# Workshop: Reworking a Nanobody Against a DUF192 Domain Protein

The target is a DUF192 domain-containing protein from Methylomonas.

Target sequence: MALWVSVAADRDSRERGLMHRRELGRREGMLFVYPSARRISIWMKNTLLPLDVLFLDDSGRVVAILDNLPPCRRDPCRVYQMARATKYMLEVNAGFAADNGISIGQALALPEVPYVEE

Starting nanobody, numbered sequentially along the chain: QVKLQESGGGLVQPGGSLRLSCASSVPLFSLDAMGWYRQAPGKQRELVAGIASDGEIGYADSVKGRFTISRDDAKNTVFLQMNSLTTEDTAVYYCNAIIDKGGLQKEYWGQGTQVTVSS

Structure prediction before any mutation:
Amino acid sequence: MALWVSVAADRDSRERGLMHRRELGRREGMLFVYPSARRISIWMKNTLLPLDVLFLDDSGRVVAILDNLPPCRRDPCRVYQMARATKYMLEVNAGFAADNGISIGQALALPEVPYVEE
Amino acid sequence: QVKLQESGGGLVQPGGSLRLSCASSVPLFSLDAMGWYRQAPGKQRELVAGIASDGEIGYADSVKGRFTISRDDAKNTVFLQMNSLTTEDTAVYYCNAIIDKGGLQKEYWGQGTQVTVSS
């Protein structure tokens, strides 16, 4: 299944993410890119849609999956922190990983990212 | 290798219209999806519109109702009709094609066409 990916490669776009989105296409995703690998922490604050979150290593292999993360409209929002440092994180609709048979160890093609900010 | 050539960009006044074309070196049925992205100076490249081989279409929220993506298989060409343009639509527009190899995506990009909206 082909996926149309938007890239969040600067601080403002990473912080906004998919907040306030009321729709996300079945083939749409957002790739978060950091300048260096880190133990990424995320939350679903102001995120109105349930999401799957895929963490990817430098070669685009899935190293962890958080499936079906619920929306969070009111504080406090749960923080999800990964044990392994990664540079890439892909957010897609909840159920995407199961529907497409995506598993840990599978490689995904990464889009070209021309510039990444801290 | 898939080669993509964009055309149709230019200078237009706010409220005006442009139609972008993307010619593919291969039949469109051999591609799993095509799309348009845009990049304004100092910004990241962003999705504008996509059309999949099964006919599914997606739009960015910022262009819904103003832009229409379509394809002409006989001409191996994908179009982006852009109406009600504003200065915020000023960017280089890139055509993109995707081949999905069982969970892996191979992407191809055109060189881009400039769209400038100014009075």

Every structure here is a computed model, and whether a change strengthens or weakens binding is likewise a computer prediction that no experiment has checked.

## Round 1: Q105Y

Problem: The baseline, meaning the best design so far, is the starting nanobody. Its Q105, in CDR3, lies against the target's A2 and A109, and its side chain hydrogen-bonds to the backbone of L3. Would ordering Q105Y give me a better binder than I have now?

Solution: No, an equivalent binder is predicted, so the baseline stays. Y105 keeps only the contact with A109. Its larger aromatic surface probably just offsets the lost hydrogen bond.

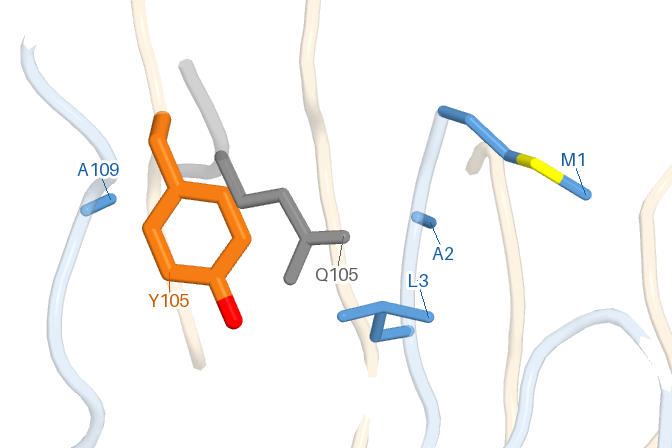
Close-up of Q105Y, with the old side chain in gray, the new one in orange and the target's M1, A2, L3 and A109 in blue. The close-ups each come from a single predicted structure, whose polar contacts are dashed; a bond that most other predictions lack is treated as absent in the text.

## Round 2: I98F

Problem: I98, also in CDR3, rests its aliphatic side chain on the target's A2. Is binding to the target worse or better with I98F?

Solution: Worse, by prediction, and the baseline stays. The model doesn't place F98 with confidence, so there are no new contacts to read. A likely reason is size: phenylalanine is bulkier than isoleucine and may not fit here.

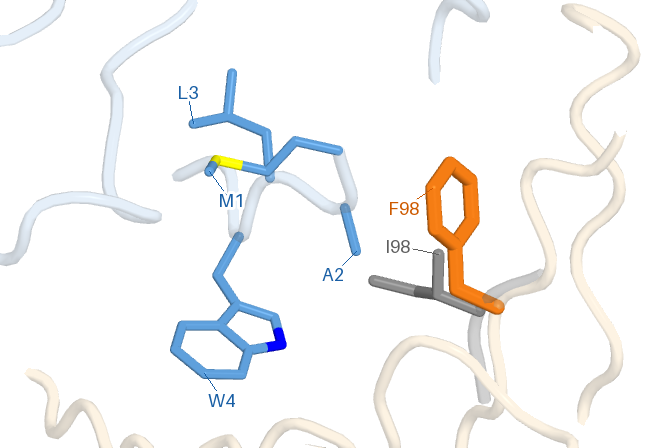
Close-up of I98F beside the target's M1, A2, L3 and W4.

## Round 3: A33L/E56D/G58E/E107Q

Problem: Four changes arrive together. A33, in CDR1, sits on the target's W4. E56, in CDR2, forms salt bridges with R26 and R27. G58, also in CDR2, only grazes W4, and E107, in CDR3, only grazes P111. Would A33L/E56D/G58E/E107Q make the binder better?

Solution: Probably, yes; the prediction is plainly better, and all four changes enter the baseline. The binder shifts on the target. L33 now reaches A2, L3, W4 and R27, while D56 keeps both salt bridges. E58 covers W4, G25, R26 and R27, and its side chain hydrogen-bonds to the backbone of R26 and R27, though it also sits near the like-charged E28. Q107 still makes only slight contact. More greasy surface and a second acid near two arginines may both help, but this round can't divide the credit.

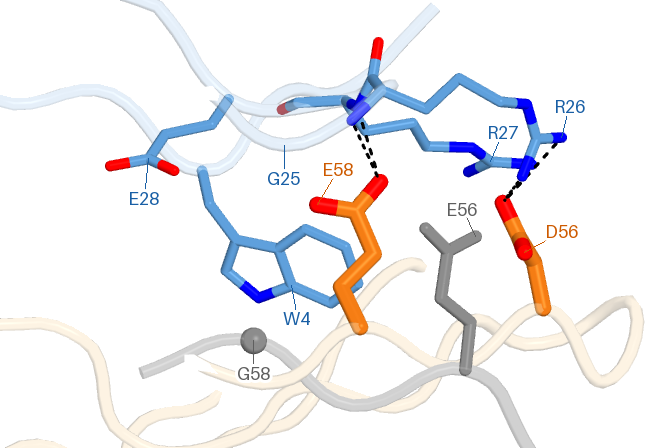
Close-up of G58E and E56D beside the target's W4, G25, R26, R27 and E28.

## Round 4: D56E

Problem: D56 in the new baseline bridges the target's R26 and R27. D56E restores the longer acid at this one position. What would you expect if D56E were applied to the binder and then tested against the target?

Solution: Expect roughly unchanged binding; the baseline keeps D56. E56 makes the same two salt bridges, although nearby E58 loses some of its hold on R27. The negative charge probably matters more here than the side chain's length.

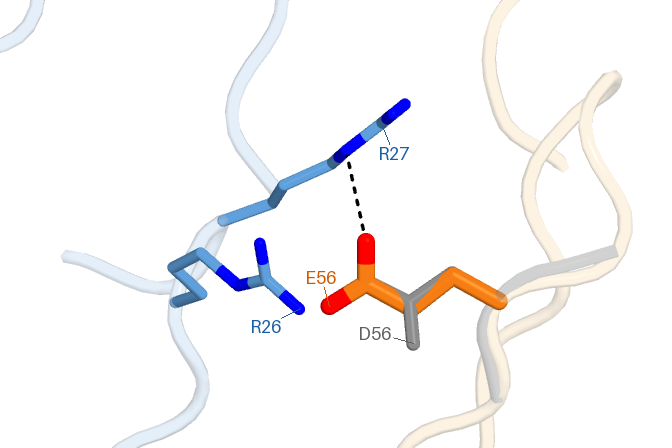
Close-up of D56E beside the target's R26 and R27, with the old binder laid onto the new pose.

## Round 5: G50Y/D56T/G103L/L104D

Problem: G50, in CDR2, lightly brushes the target's W4. D56 holds R26 and R27. In CDR3, G103 shares a backbone hydrogen bond with L110, and L104 lies against E112. In what direction, if any, would G50Y/D56T/G103L/L104D move binding to the target?

Solution: Downward, and by a large margin, according to the prediction. The baseline stays. None of the four new residues is placed confidently. D56T removes a charge that faces two arginines, and L104D puts an acid near the acidic E112, so either could hurt, but the set can't be untangled.

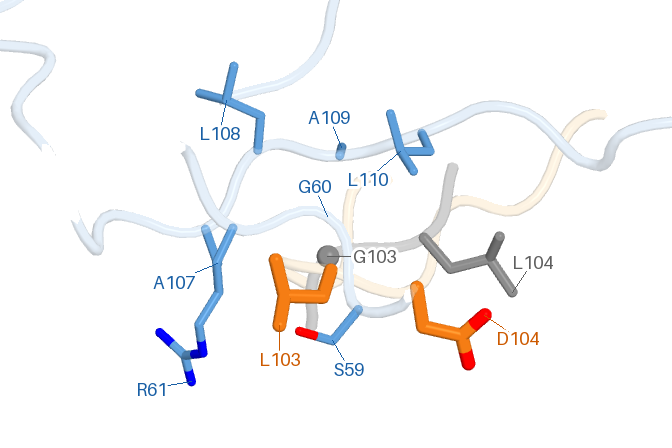
Close-up of G103L and L104D, laid onto the earlier design's pose, beside the target's S59, G60, R61, A107, L108, A109 and L110.

## Round 6: G50Q

Problem: Here G50 changes alone. As glycine it has no side chain, and it makes only slight contact with the target's W4. Would ordering G50Q give me a better binder than I have now?

Solution: No, a much worse binder is predicted, and the baseline keeps G50. The model can't settle Q50 into a reliable position. The likeliest reason is that there is little room here for a side chain.

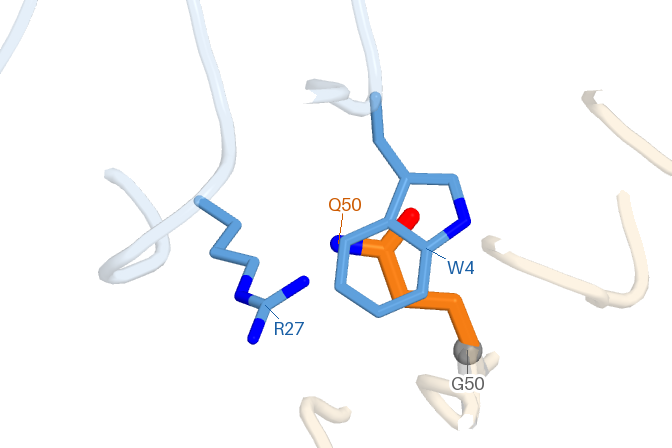
Close-up of G50Q, laid onto the earlier design's pose, beside the target's W4 and R27.

## Round 7: M34L

Problem: M34, in CDR1, makes only marginal contact with the target's W4. Is binding to the target worse or better with M34L?

Solution: Neither; it is predicted to be unchanged, and M34 stays in the baseline. L34 gains a hydrogen bond to W4 through its own backbone, not its side chain. Methionine and leucine are both sizeable and hydrophobic, which probably explains the even result.

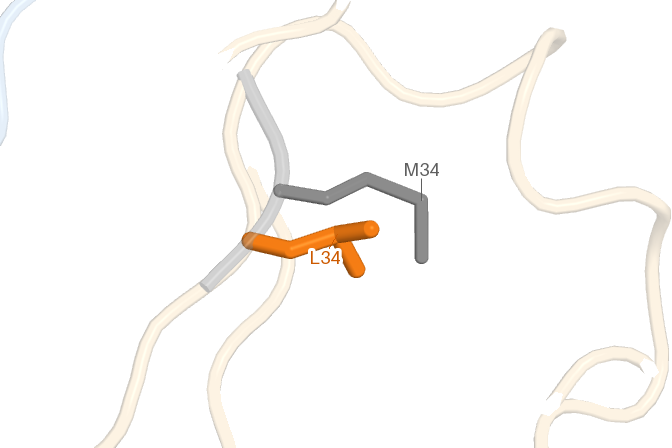
Close-up of M34L, where no target residue is close enough to be drawn.

## Round 8: D54N

Problem: D54, in CDR2, forms a salt bridge with the target's R27. Asparagine is similar in size but uncharged. Would D54N make the binder better?

Solution: Probably not; predicted binding looks unchanged, and D54 stays in the baseline. N54 merely skims R27, and L104 drops its contact with E112. The backbone bond of G103 moves from L110 to A109. The loss of the salt bridge may be cushioned by D56 and E58, which still supply negative charge nearby.

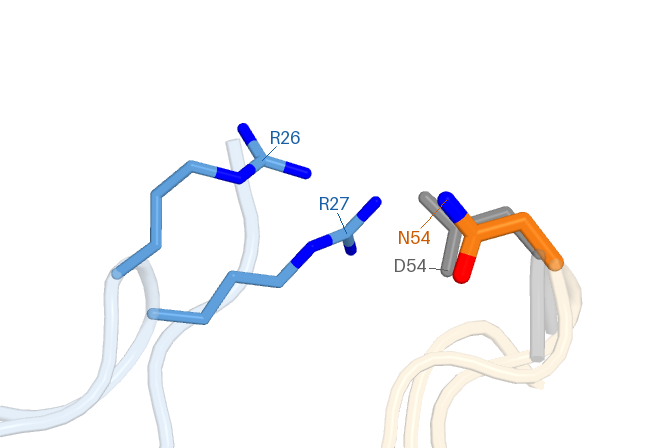
Close-up of D54N beside the target's R26 and R27, with the old binder laid onto the new pose.

## Round 9: M34W/G50E/D54E/D100N

Problem: M34 and G50 both lightly meet the target's W4, D54 pairs with R27, and D100, in CDR3, sits against A109. What would you expect if M34W/G50E/D54E/D100N were applied to the binder and then tested against the target?

Solution: Expect far weaker binding, likely. The baseline stays. No new residue has a trustworthy position. G50E again puts a side chain where glycine had none, which fits the poor G50Q prediction, but the other three changes can't be judged separately.

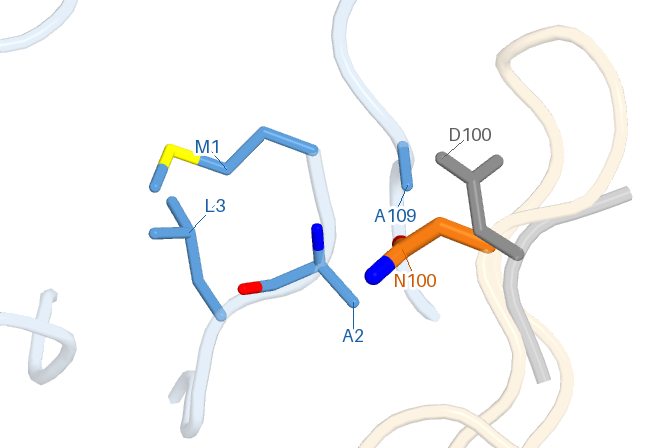
Close-up of D100N, laid onto the earlier design's pose, beside the target's M1, A2, L3 and A109.

## Round 10: L104I

Problem: L104, in CDR3, leans on the target's E112. In what direction, if any, would L104I move binding to the target?

Solution: No direction; it is predicted to stay put, and L104 remains in the baseline. I104 only skims A109 and L110. The two side chains are equally large and hydrophobic, so a small effect is unsurprising.

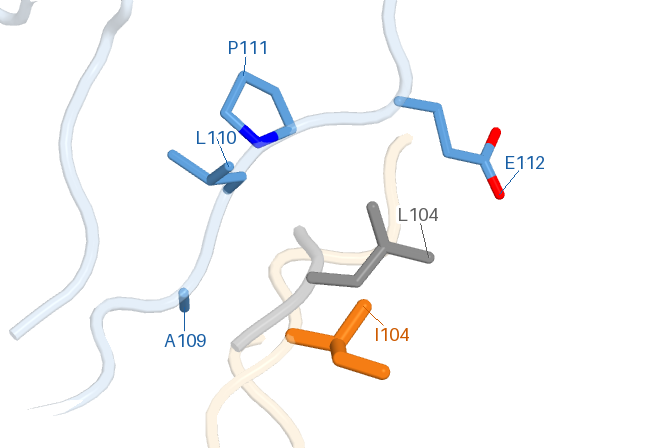
Close-up of L104I beside the target's A109, L110, P111 and E112.

## Round 11: Q105Y

Problem: Q105Y returns, now on a baseline whose binder sits differently. Q105 touches the target's A2, L3, A109, L110 and P111. Its side chain hydrogen-bonds to the backbone of L3, and its own backbone bonds with L110 and E112. Would ordering Q105Y give me a better binder than I have now?

Solution: Yes, a better binder is predicted, and Y105 joins the baseline. Its side chain hydrogen-bonds to the backbone of L3 and V5, and it lies against V5, A109, L110 and P111. L104 loses its contact with E112. Tyrosine probably suits this patch by pairing a broad aromatic face with a polar hydroxyl; in round 1, the tyrosine had no such hydrogen bond.

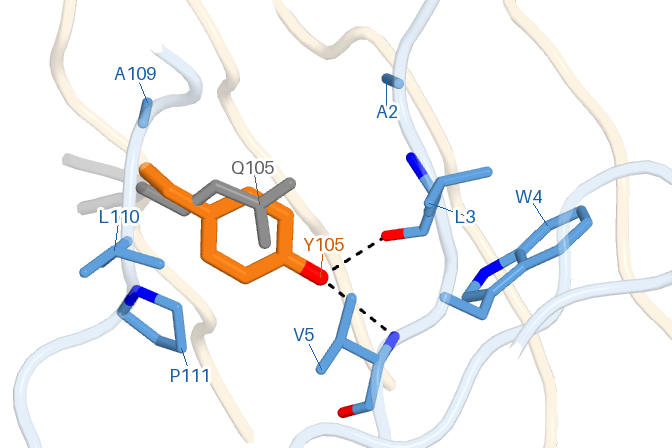
Close-up of Q105Y beside the target's A2, L3, W4, V5, A109, L110 and P111.

## Round 12: I98V

Problem: I98 now rests on the target's W4. Valine has a similar shape but is one carbon smaller. Is binding to the target worse or better with I98V?

Solution: Better, by prediction, and V98 enters the baseline. V98 itself only grazes L3 and W4. The gains lie elsewhere: E58 forms a salt bridge with R26 and moves away from E28, and N96 hydrogen-bonds to W4. The smaller side chain may let the neighbouring residues settle more favorably.

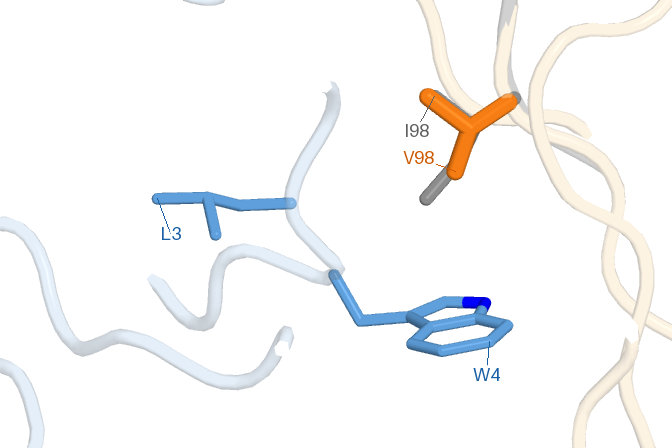
Close-up of I98V beside the target's L3 and W4.

## Round 13: L31I

Problem: L31, in CDR1, has no steady contact with the target. L31I keeps the same atoms but moves the branch closer to the backbone. Would L31I make the binder better?

Solution: Probably not; it looks far worse in the prediction, and L31 stays in the baseline. I31 doesn't touch the target either. Y37 loses W4, and E58 gives up its salt bridge with R26 and returns to E28's side, while K64 gains a salt bridge with E23. Any effect must be indirect, and the contacts don't explain its size.

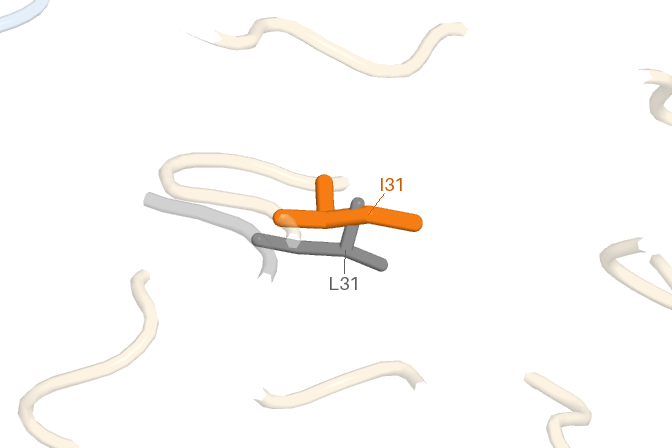
Close-up of L31I, where no target residue is close enough to be drawn.

## Round 14: M34A

Problem: M34 still only brushes the target's W4. M34A cuts its side chain down to a single carbon. What would you expect if M34A were applied to the binder and then tested against the target?

Solution: Expect much weaker binding, likely; the baseline keeps M34. A34 touches W4 as lightly as before, but L33 loses R27 and E58 loses its salt bridge with R26. M34 may serve mainly as bulk that supports its neighbours, a role leucine could fill and alanine could not.

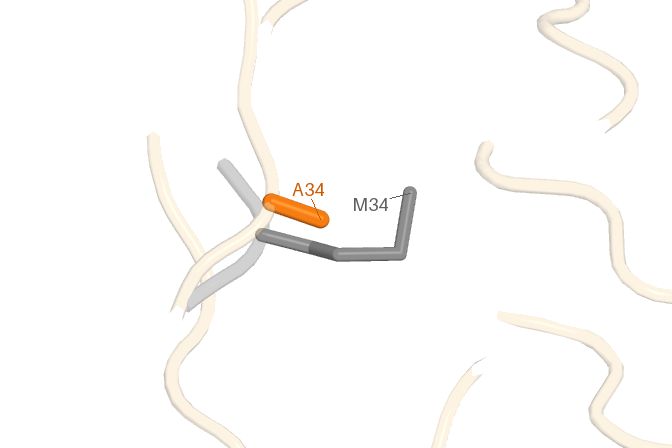
Close-up of M34A, where no target residue is close enough to be drawn.

## Round 15: I57T

Problem: I57, in CDR2, barely reaches the target's R26. Threonine is smaller and more polar. In what direction, if any, would I57T move binding to the target?

Solution: No direction; predicted binding holds steady, and I57 stays in the baseline. T57 has no lasting contact with the target. Little was touching before, so little is lost.

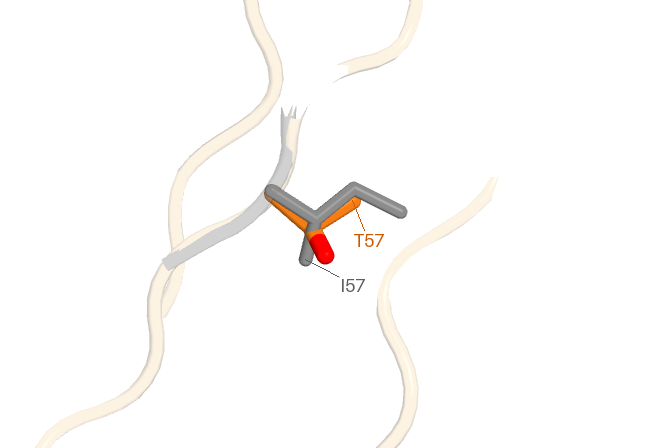
Close-up of I57T, where no target residue is close enough to be drawn.

## Round 16: L104I

Problem: L104I is tried again, now that L104 makes only a light contact with the target's A109. Would ordering L104I give me a better binder than I have now?

Solution: No, an equivalent binder is predicted, and L104 stays in the baseline. I104 makes the same light contact, as expected for such similar side chains.

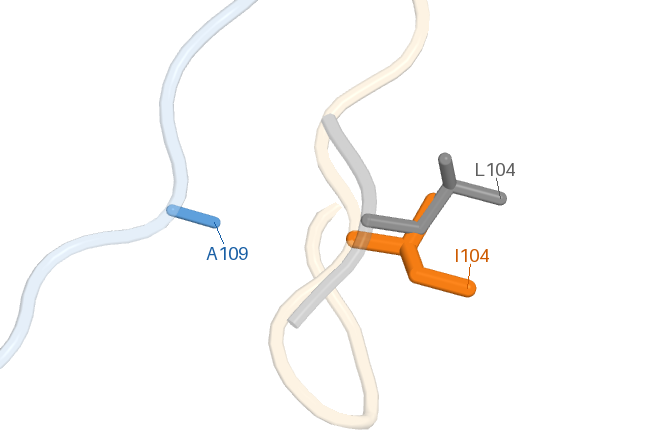
Close-up of L104I beside the target's A109.

## Round 17: E58Q

Problem: E58 lies along the target's G25, R26 and R27, with side-chain hydrogen bonds to the backbone of both arginines and a salt bridge to R26. E58Q keeps the length but removes the charge. Is binding to the target worse or better with E58Q?

Solution: Worse, by prediction, so E58 stays. Q58 touches only W4 and G25. L33 also loses R27, and N96 loses its hydrogen bond to W4. The missing negative charge is the likeliest cause, since glutamine can't form a salt bridge with R26.

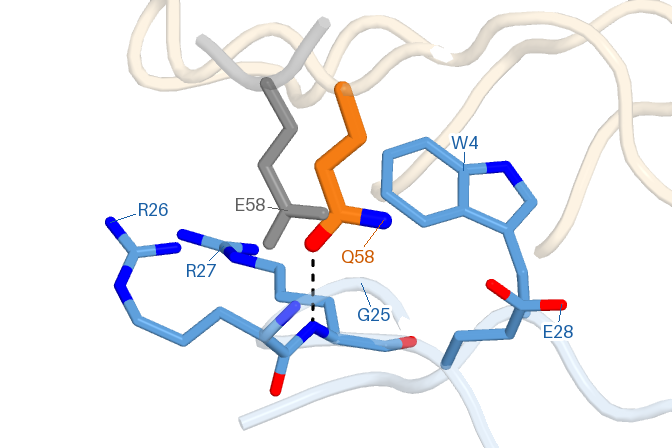
Close-up of E58Q beside the target's W4, G25, R26, R27 and E28.

## The final design

The best design overall is the baseline left by round 12. It carries A33L, E56D, G58E, I98V, Q105Y and E107Q, and it is predicted to bind far better than the start, with moderate confidence in the modelled interface.

Final nanobody: QVKLQESGGGLVQPGGSLRLSCASSVPLFSLDLMGWYRQAPGKQRELVAGIASDGDIEYADSVKGRFTISRDDAKNTVFLQMNSLTTEDTAVYYCNAVIDKGGLYKQYWGQGTQVTVSS

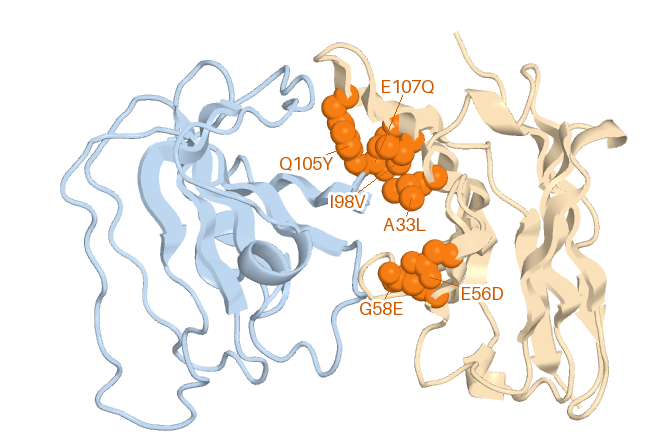
The whole final complex, with the target in pale blue, the binder in pale orange and the side chains that differ from the start as orange spheres.

## What this target wants from a binder

The predictions favor negative charge facing the target's R26 and R27. At position 58, glutamate is preferred over glutamine. At 56, aspartate and glutamate do equally well; threonine was tried only within a failing set. D54 also pairs with R27, yet asparagine costs nothing in the prediction, so its charge looks less critical.

Around the target's L3, V5 and the A109 to P111 stretch, the predictions favor tyrosine at 105, an aromatic that can also hydrogen-bond. Its benefit appears only after the round 3 changes, so it depends on context. Near W4, the trend at 98 is toward smaller aliphatics: valine over isoleucine, with phenylalanine disfavored. L33 covers W4 and its neighbours, but it arrived with three other changes, so its own share is unknown.

Some positions matter without much contact. Keep glycine at 50, where glutamine alone is predicted to be very damaging. Keep methionine or leucine at 34, and avoid alanine. Keep leucine at 31, even though the contacts don't say why. Positions 57 and 104 tolerate the modest swaps tried here, which makes them poor places to look for large gains.